The target is an EthD domain-containing protein from leotiomyceta.

Target sequence: MSSSLYKICFIRRRPDLTEEQFYDYWRNVHAPKIAYWSKKHGIIGYTQIHTSSALRQPLTATPLPLAVMDFDGAVIWEIPSLEHFFNAFNDPYYLNVIAPDEDNFLDKSKEVATVTLGHFHNIVAGGEPLIDYSEAAEPSETK

Starting binder sequence: STFVEMKNFLLKNKGKLSKDELEKGLLKMLKAYRKERMKFAKSERQKKSAEAEFKVQVKELKKFMKIENISDDDVAGFILKLFP

Predicted structure:
Amino acid sequence: MSSSLYKICFIRRRPDLTEEQFYDYWRNVHAPKIAYWSKKHGIIGYTQIHTSSALRQPLTATPLPLAVMDFDGAVIWEIPSLEHFFNAFNDPYYLNVIAPDEDNFLDKSKEVATVTLGHFHNIVAGGEPLIDYSEAAEPSETK
Amino acid sequence: STFVEMKNFLLKNKGKLSKDELEKGLLKMLKAYRKERMKFAKSERQKKSAEAEFKVQVKELKKFMKIENISDDDVAGFILKLFP
Repeated sequence: MSSSLYKICFIRRRPDLTEEQFYDYWRNVHAPKIAYWSKKHGIIGYTQIHTSSALRQPLTATPLPLAVMDFDGAVIWEIPSLEHFFNAFNDPYYLNVIAPDEDNFLDKSKEVATVTLGHFHNIVAGGEPLIDYSEAAEPSETK
Repeated sequence: STFVEMKNFLLKNKGKLSKDELEKGLLKMLKAYRKERMKFAKSERQKKSAEAEFKVQVKELKKFMKIENISDDDVAGFILKLFP
């Protein structure tokens, strides 16, 4: 069974916005403009990850040699195919509504977005294994 | 939308047109996209954002043109970098 296709985009906050203003706008103003356009075009999922500086700071303060990504958020798009995605962005609604609204909160001066593409395989969700590992041993109980 | 037009132009013409001809055609399409973005940019902030976007898209175009043998996957990857 093939997995869904995911486009993951890392984005940057407009520098004159506070993080609170950025996350509020993205979730409460921008996201409503995405919701029904996504449904119209068969987009399976649209998820925001808010990667605030407060969450990133402990990672940079650790003595471990971590490479910490310097972005303000990530968008996870779940789509049936790239063609669904290209068709969605071909809709005049993108140019009329979505793209101008991106200008209200995103900084595109370094890159439009840092992106990757991949297949998604959900192994554990909601604390439960989702796939049958009949050959896999359950972990031993330890006292 | 310009992105579908650019994708189709590349898929049809890569391997048939020179790199210079491909770049000129794509740049023309990016300039048209910038023009459309400016039509819907109501504030100075939105206009500056659209201009910054265009400059980055041109930079991505120049990187893309350095690929020696452009595959269908290279085309998809390039187009996907032009929007969030």

All structures and outcomes described here are computed predictions rather than measurements, and real binding may differ.

## Candidate 1: F40H

In terms of predicted binding, F40H is neither a gain nor a loss relative to the starting design. In the binder's second helix, F40 rests against target L95 and N96. Histidine keeps these contacts, reaches target P100 and hydrogen-bonds to N96, suggesting that a polar ring serves here as well as a nonpolar one. The starting design remains the running best.

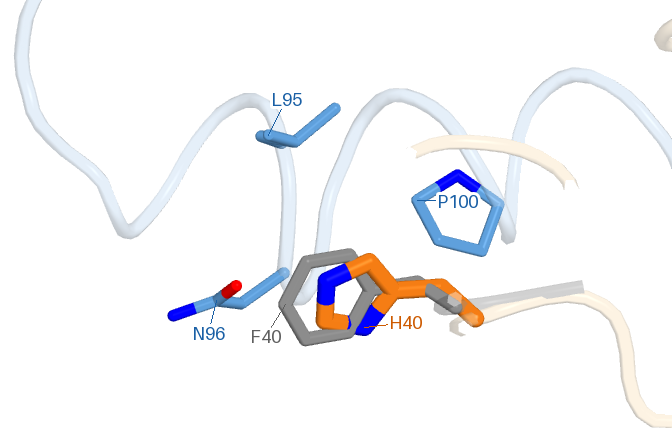
F40H, with the old side chain in gray, the new one in orange and target L95, N96 and P100 in blue. These views use one predicted model apiece and draw its polar contacts as dashes; the description keeps to bonds found in a majority of the models.

## Candidate 2: Q57V/F83W

Carrying Q57V/F83W, the binder is predicted to be impaired in binding, and the pair is dropped. Position 57, in the third helix, only grazes target V112 with either residue. In the binder's terminal loop, W83 retains the backbone hydrogen bond to target K7 but trades target F86 for Y94, while binder P84 loses its own bond to that lysine. The larger ring may displace the loop, although neither substitution is tested alone.

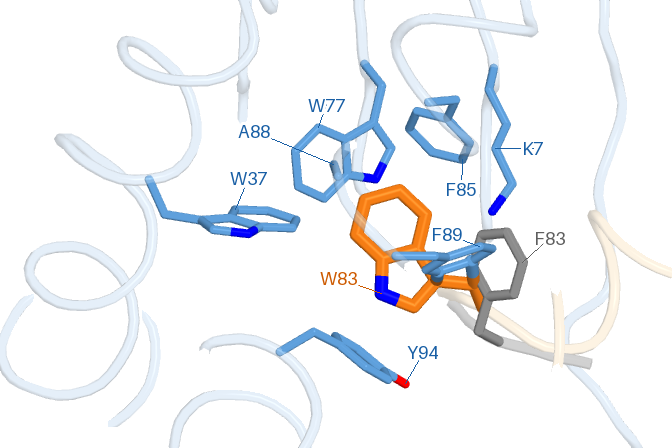
F83W amid target K7, W77, F85, F89 and Y94.

## Candidate 3: R45E/I79L

Against the target, R45E/I79L makes for an essentially unchanged binder in the prediction. In the third helix, R45E removes a like-charge encounter with target R14, but also a salt bridge to target D16. In the fourth, I79L gives up contact with target F86. The effects may cancel or may each be small, and neither substitution is kept.

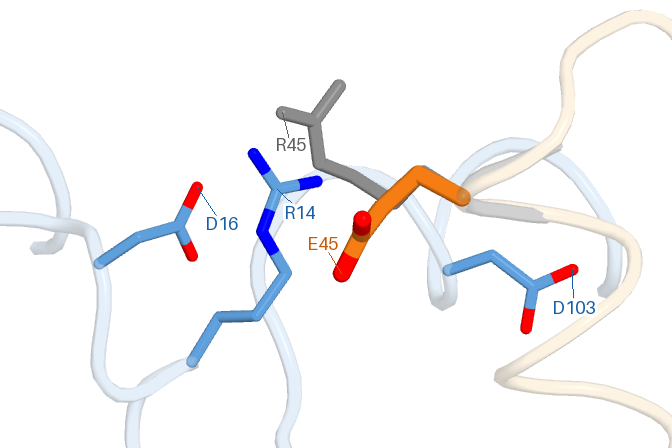
R45E with target R14, D16 and D103.

## Candidate 4: F40L/K81H

In comparison to the running best, the binder carrying F40L/K81H shows a predicted loss of affinity and is set aside. Leucine touches target L95 and N96 as phenylalanine does. In the fourth helix, H81 settles against target V115, which K81 only brushes. These contacts do not explain the loss or identify its source.

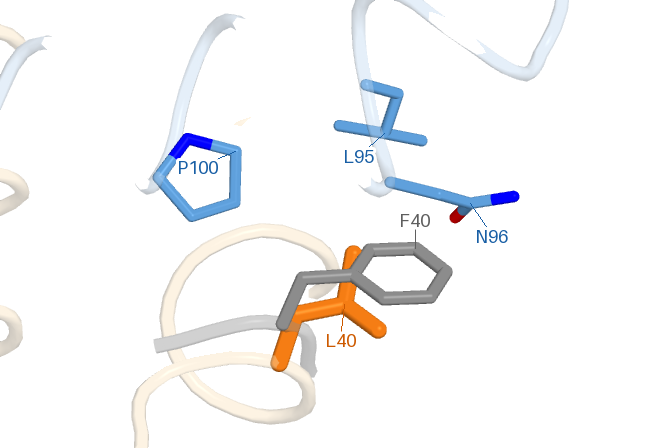
F40L beside target L95, N96 and P100.

## Candidate 5: K7F/E53H

K7F/E53H is predicted to be detrimental to binding and is not retained. In the first helix, binder K7 forms a salt bridge with target E83; phenylalanine forfeits it and lies against target F86 and N90. In the third helix, H53 still touches target K108 but lacks the salt bridge made by E53. Either broken charge pair could account for the loss.

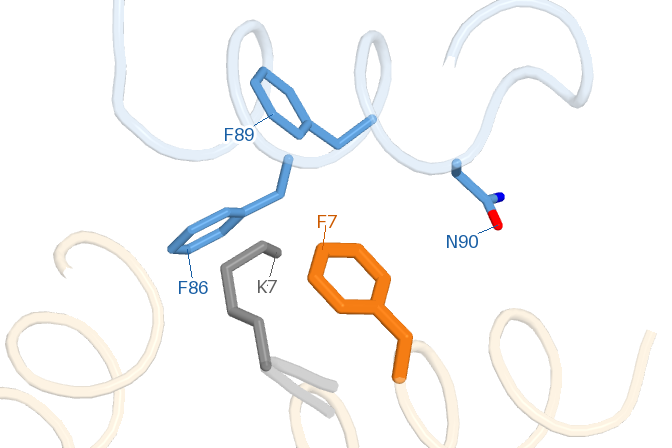
Binder K7F near target F86, F89 and N90, with the old binder laid onto the new pose.

## Candidate 6: P84I

In terms of predicted binding, P84I is an improvement over the running best and takes its place. The terminal proline contacts target E102 and V112. Isoleucine instead reaches target C9, keeps the backbone hydrogen bond to target K7 and adds another to target W77. Binder F3 also meets target Y94. A larger hydrophobic side chain on a freer backbone plausibly fits better against the target's strands.

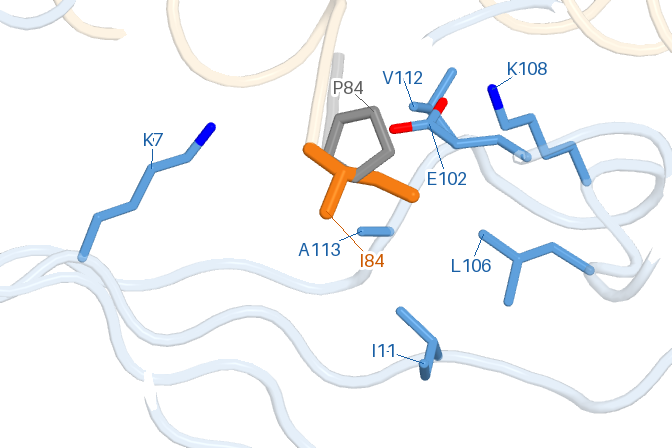
P84I among target K7, I11, E102, L106, K108, V112 and A113.

## Candidate 7: F40N/E53S

Carrying F40N/E53S, the binder is severely impaired in predicted binding, so the running best stands. N40 replaces the ring's contacts with a hydrogen bond to target N96. S53, short and uncharged, loses the salt bridge to target K108 and scarcely reaches it. This candidate alone cannot apportion the damage.

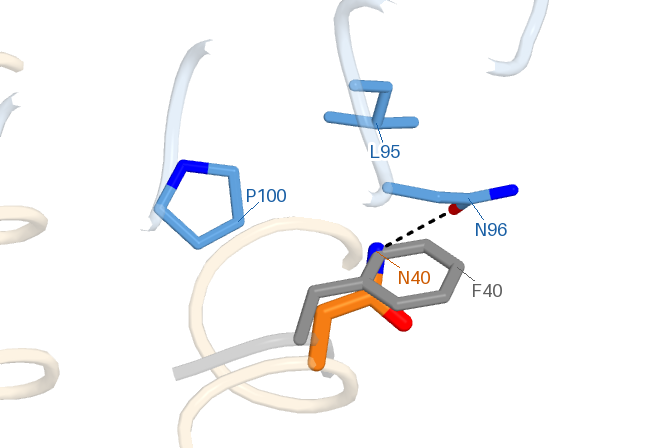
F40N facing target L95, N96 and P100.

## Candidate 8: E53S/A76D

Against the target, E53S/A76D is expected to make for a far worse binder and is discarded. The salt bridge to target K108 again disappears. In the fourth helix, A76 only skims target L82, whereas aspartate presses against L82 and F86. A charge on this hydrophobic surface may be costly, but suspicion falls on E53S, which is shared with the previous candidate.

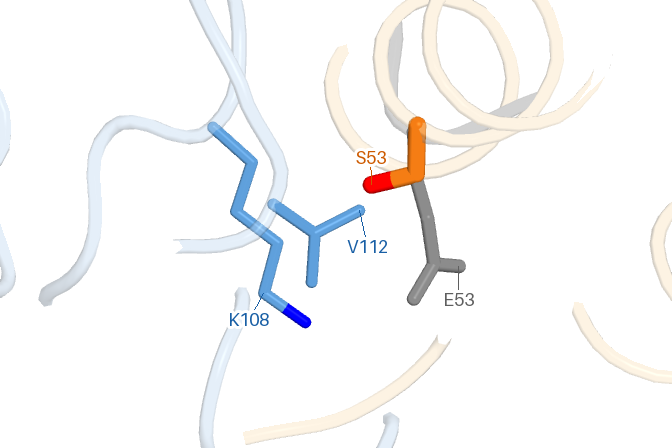
E53S with target K108 and V112.

## Candidate 9: D73A

Compared with the running best, the binder carrying D73A shows no appreciable change in predicted affinity and is not adopted. Neither residue at this fourth-helix position makes lasting contact with the target. Binder I84 gains contact with target V112 and loses its hydrogen bond to target W77, which suggests that this bond is dispensable for the benefit of P84I.

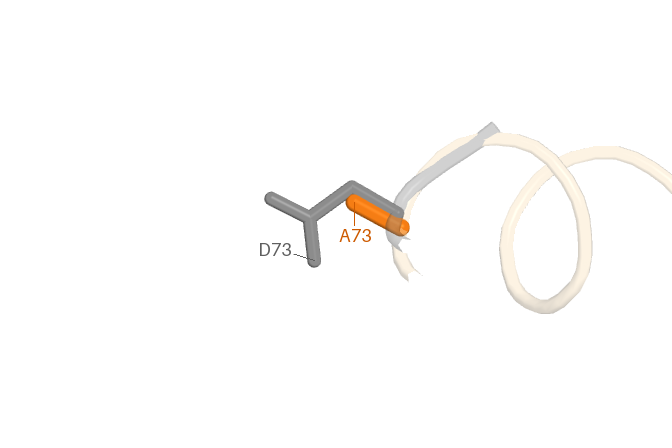
D73A, with no target residue near enough to be drawn.

## Candidate 10: G77M

G77M is predicted to be neutral for binding, and glycine stays. In the fourth helix, G77 has no persistent target partner, whereas the long methionine side chain extends to target L117. There is evidently room for it, but an added hydrophobic contact need not bring a gain.

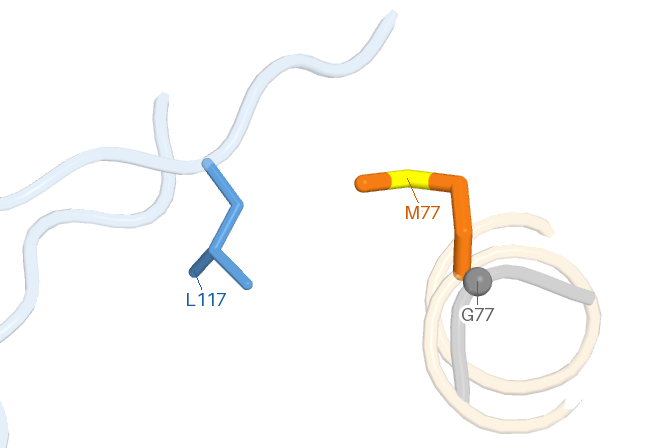
G77M next to target L117.

## Candidate 11: E53S

In terms of predicted binding, E53S alone is a large step backward and is rejected. Serine loses the salt bridge and nearly all contact with target K108, and neighboring binder A52 parts from target S109. This substitution is sufficient to account for the severe losses in candidates 7 and 8. With histidine also failing to form the bridge, the position appears to need glutamate's charge and reach.

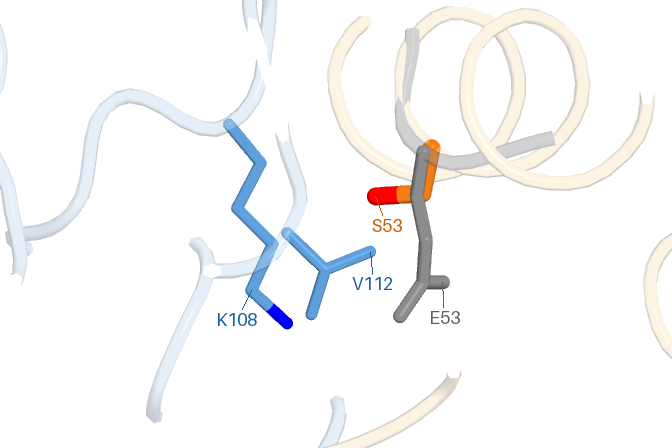
E53S opposite target K108 and V112.

## Candidate 12: F40N/D72N

Carrying F40N/D72N, the binder is improved in predicted binding and becomes the running best. N40 exchanges nonpolar contact for a hydrogen bond to the backbone of target L95, while position 72, in the fourth helix, stays clear of the target. Contacts in the first helix also change: binder K7 now hydrogen-bonds to target N90 and the backbone of target F86, as binder S1 releases N90. This polar network may underlie the gain, but neither substitution can be credited separately.

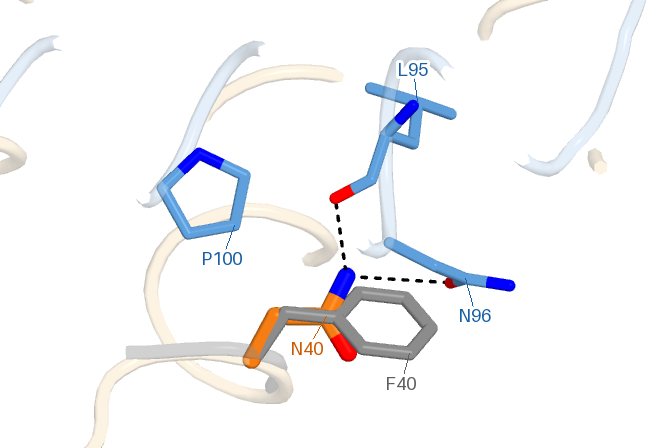
F40N alongside target L95, N96 and P100.

## Candidate 13: A76D/K81A

Against the target, A76D/K81A makes for a worse binder in the prediction and is not kept. D76 again brings a charge against target L82 and F86. K81 now lies along target V112 and V115, contacts that the short alanine largely surrenders. Binder K7 also loses its new hydrogen bonds. The buried charge, the lost packing or both could be responsible.

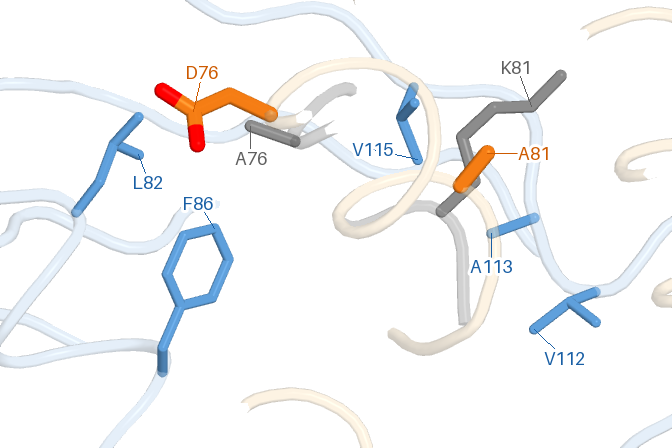
A76D/K81A with target L82, F86, V112, A113 and V115.

## Candidate 14: Y33F/G77M

In comparison to the running best, the binder carrying Y33F/G77M shows about the same computed affinity and does not replace it. In the second helix, F33 lacks the hydroxyl that bonds to target Y94 but keeps its ring against Y94 and L95. M77 again reaches target L117. Since G77M alone is neutral in candidate 10, the hydroxyl probably contributes little.

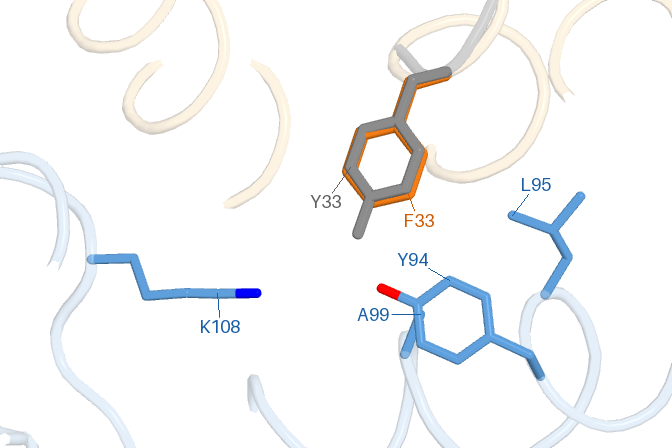
Y33F near target Y94, L95, A99 and K108.

## Candidate 15: L11R

L11R is expected to be highly detrimental to binding and is discarded. In the first helix, L11 leans on target F86, whereas arginine finds no stable partner. Binder K7 and N8 lose their hydrogen bonds to target N90, and K7 also releases the F86 backbone. Leucine's hydrophobic contact seems to position this helix in a way that a long, charged side chain cannot.

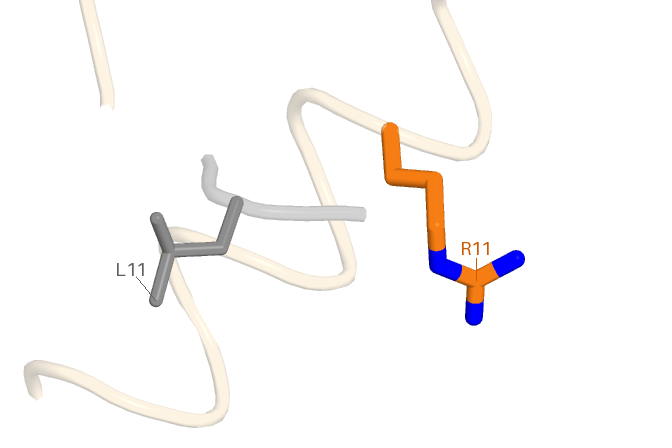
L11R, with the old binder laid onto the new pose and no target residue near enough to be drawn.

## Candidate 16: A50V/E53S

In terms of predicted binding, A50V/E53S is a step backward, and the running best stands. In the third helix, V50 gains a glancing contact with target D103 that alanine lacks. S53 again forfeits the salt bridge to target K108, and binder K7 loses its hydrogen bonds. The loss is milder than with E53S alone, but the running best has changed, so valine cannot be credited.

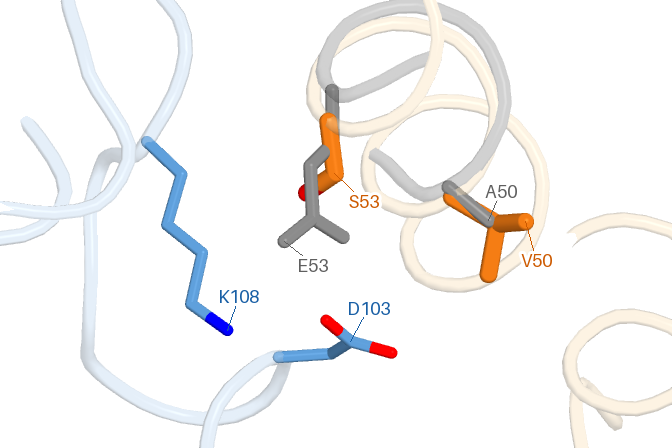
A50V/E53S with target D103 and K108.

## Candidate 17: I84F

Carrying I84F, the binder is effectively unchanged in predicted binding, so isoleucine stays. In the running best, I84 sits against target L106, K108 and A113. Phenylalanine keeps these partners and adds target C9, I11 and a backbone hydrogen bond to W77, while binder Q46 loses its bond to target N104. The site appears to accept either large hydrophobic residue without rewarding the extra bulk.

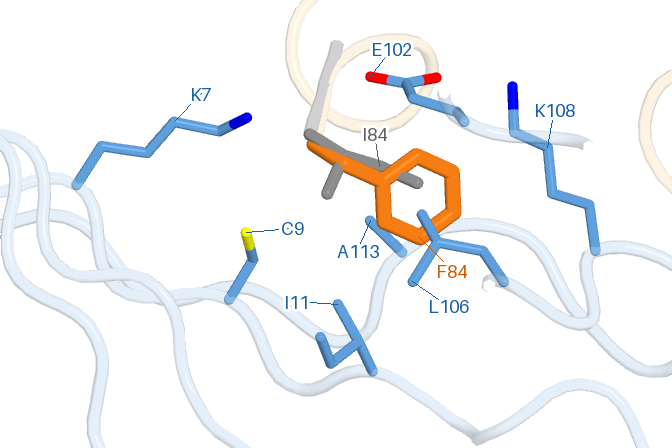
I84F among target C9, I11, L106, K108 and A113.

## Candidate 18: A76R

Against the target, A76R is predicted to make for a worse binder and is not retained. Alanine lightly touches target F86, whereas arginine lies against target L82, and binder K7 loses its hydrogen bonds to target F86 and N90. Together with the aspartate candidates, this suggests that the hydrophobic patch tolerates a larger, charged neighbor poorly.

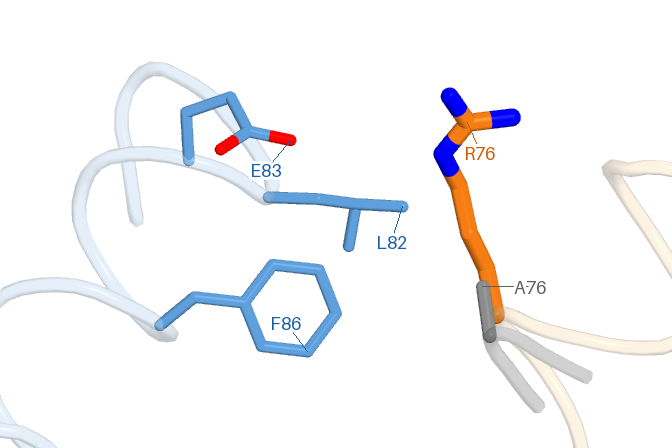
A76R beside target L82, E83 and F86.

## The resulting design

The overall best is candidate 12, which carries F40N/D72N/P84I. It is predicted to bind better than the starting design, and its interface is modelled with confidence.

Final binder sequence: STFVEMKNFLLKNKGKLSKDELEKGLLKMLKAYRKERMKNAKSERQKKSAEAEFKVQVKELKKFMKIENISNDDVAGFILKLFI

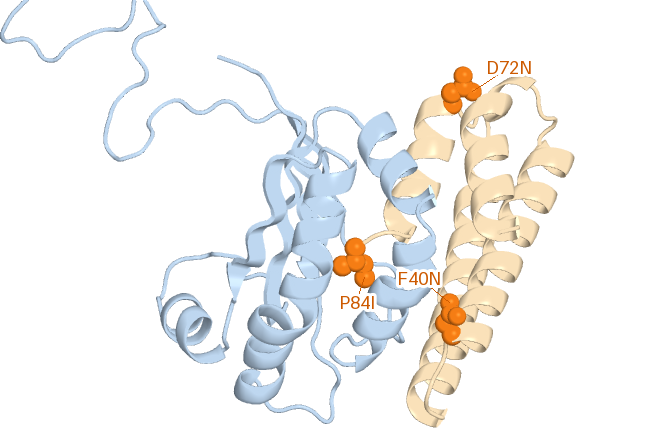
The final complex, with the target in pale blue, the binder in pale orange and the side chains of F40N/D72N/P84I as orange spheres.

The predictions most clearly favor glutamate at binder position 53, paired with target K108, and leucine at position 11, against target F86. At position 84 they prefer a large hydrophobic residue to proline, with isoleucine and phenylalanine serving alike. Binder L80 and F83 cover the hydrophobic surface around target F86, Y33 offers an aromatic ring to target Y94 and L95, and R37 and S49 make polar contacts with target D103, although their individual contributions are not isolated. Position 40 accepts a polar side chain, and asparagine there is favored in combination with D72N.

The predictions argue against serine at binder position 53, arginine at position 11 and a charged replacement for A76. More tentatively, since the evidence comes from paired substitutions, they favor keeping binder K7, K81 and F83. Added contact alone, as with G77M or I84F, brings no expected gain.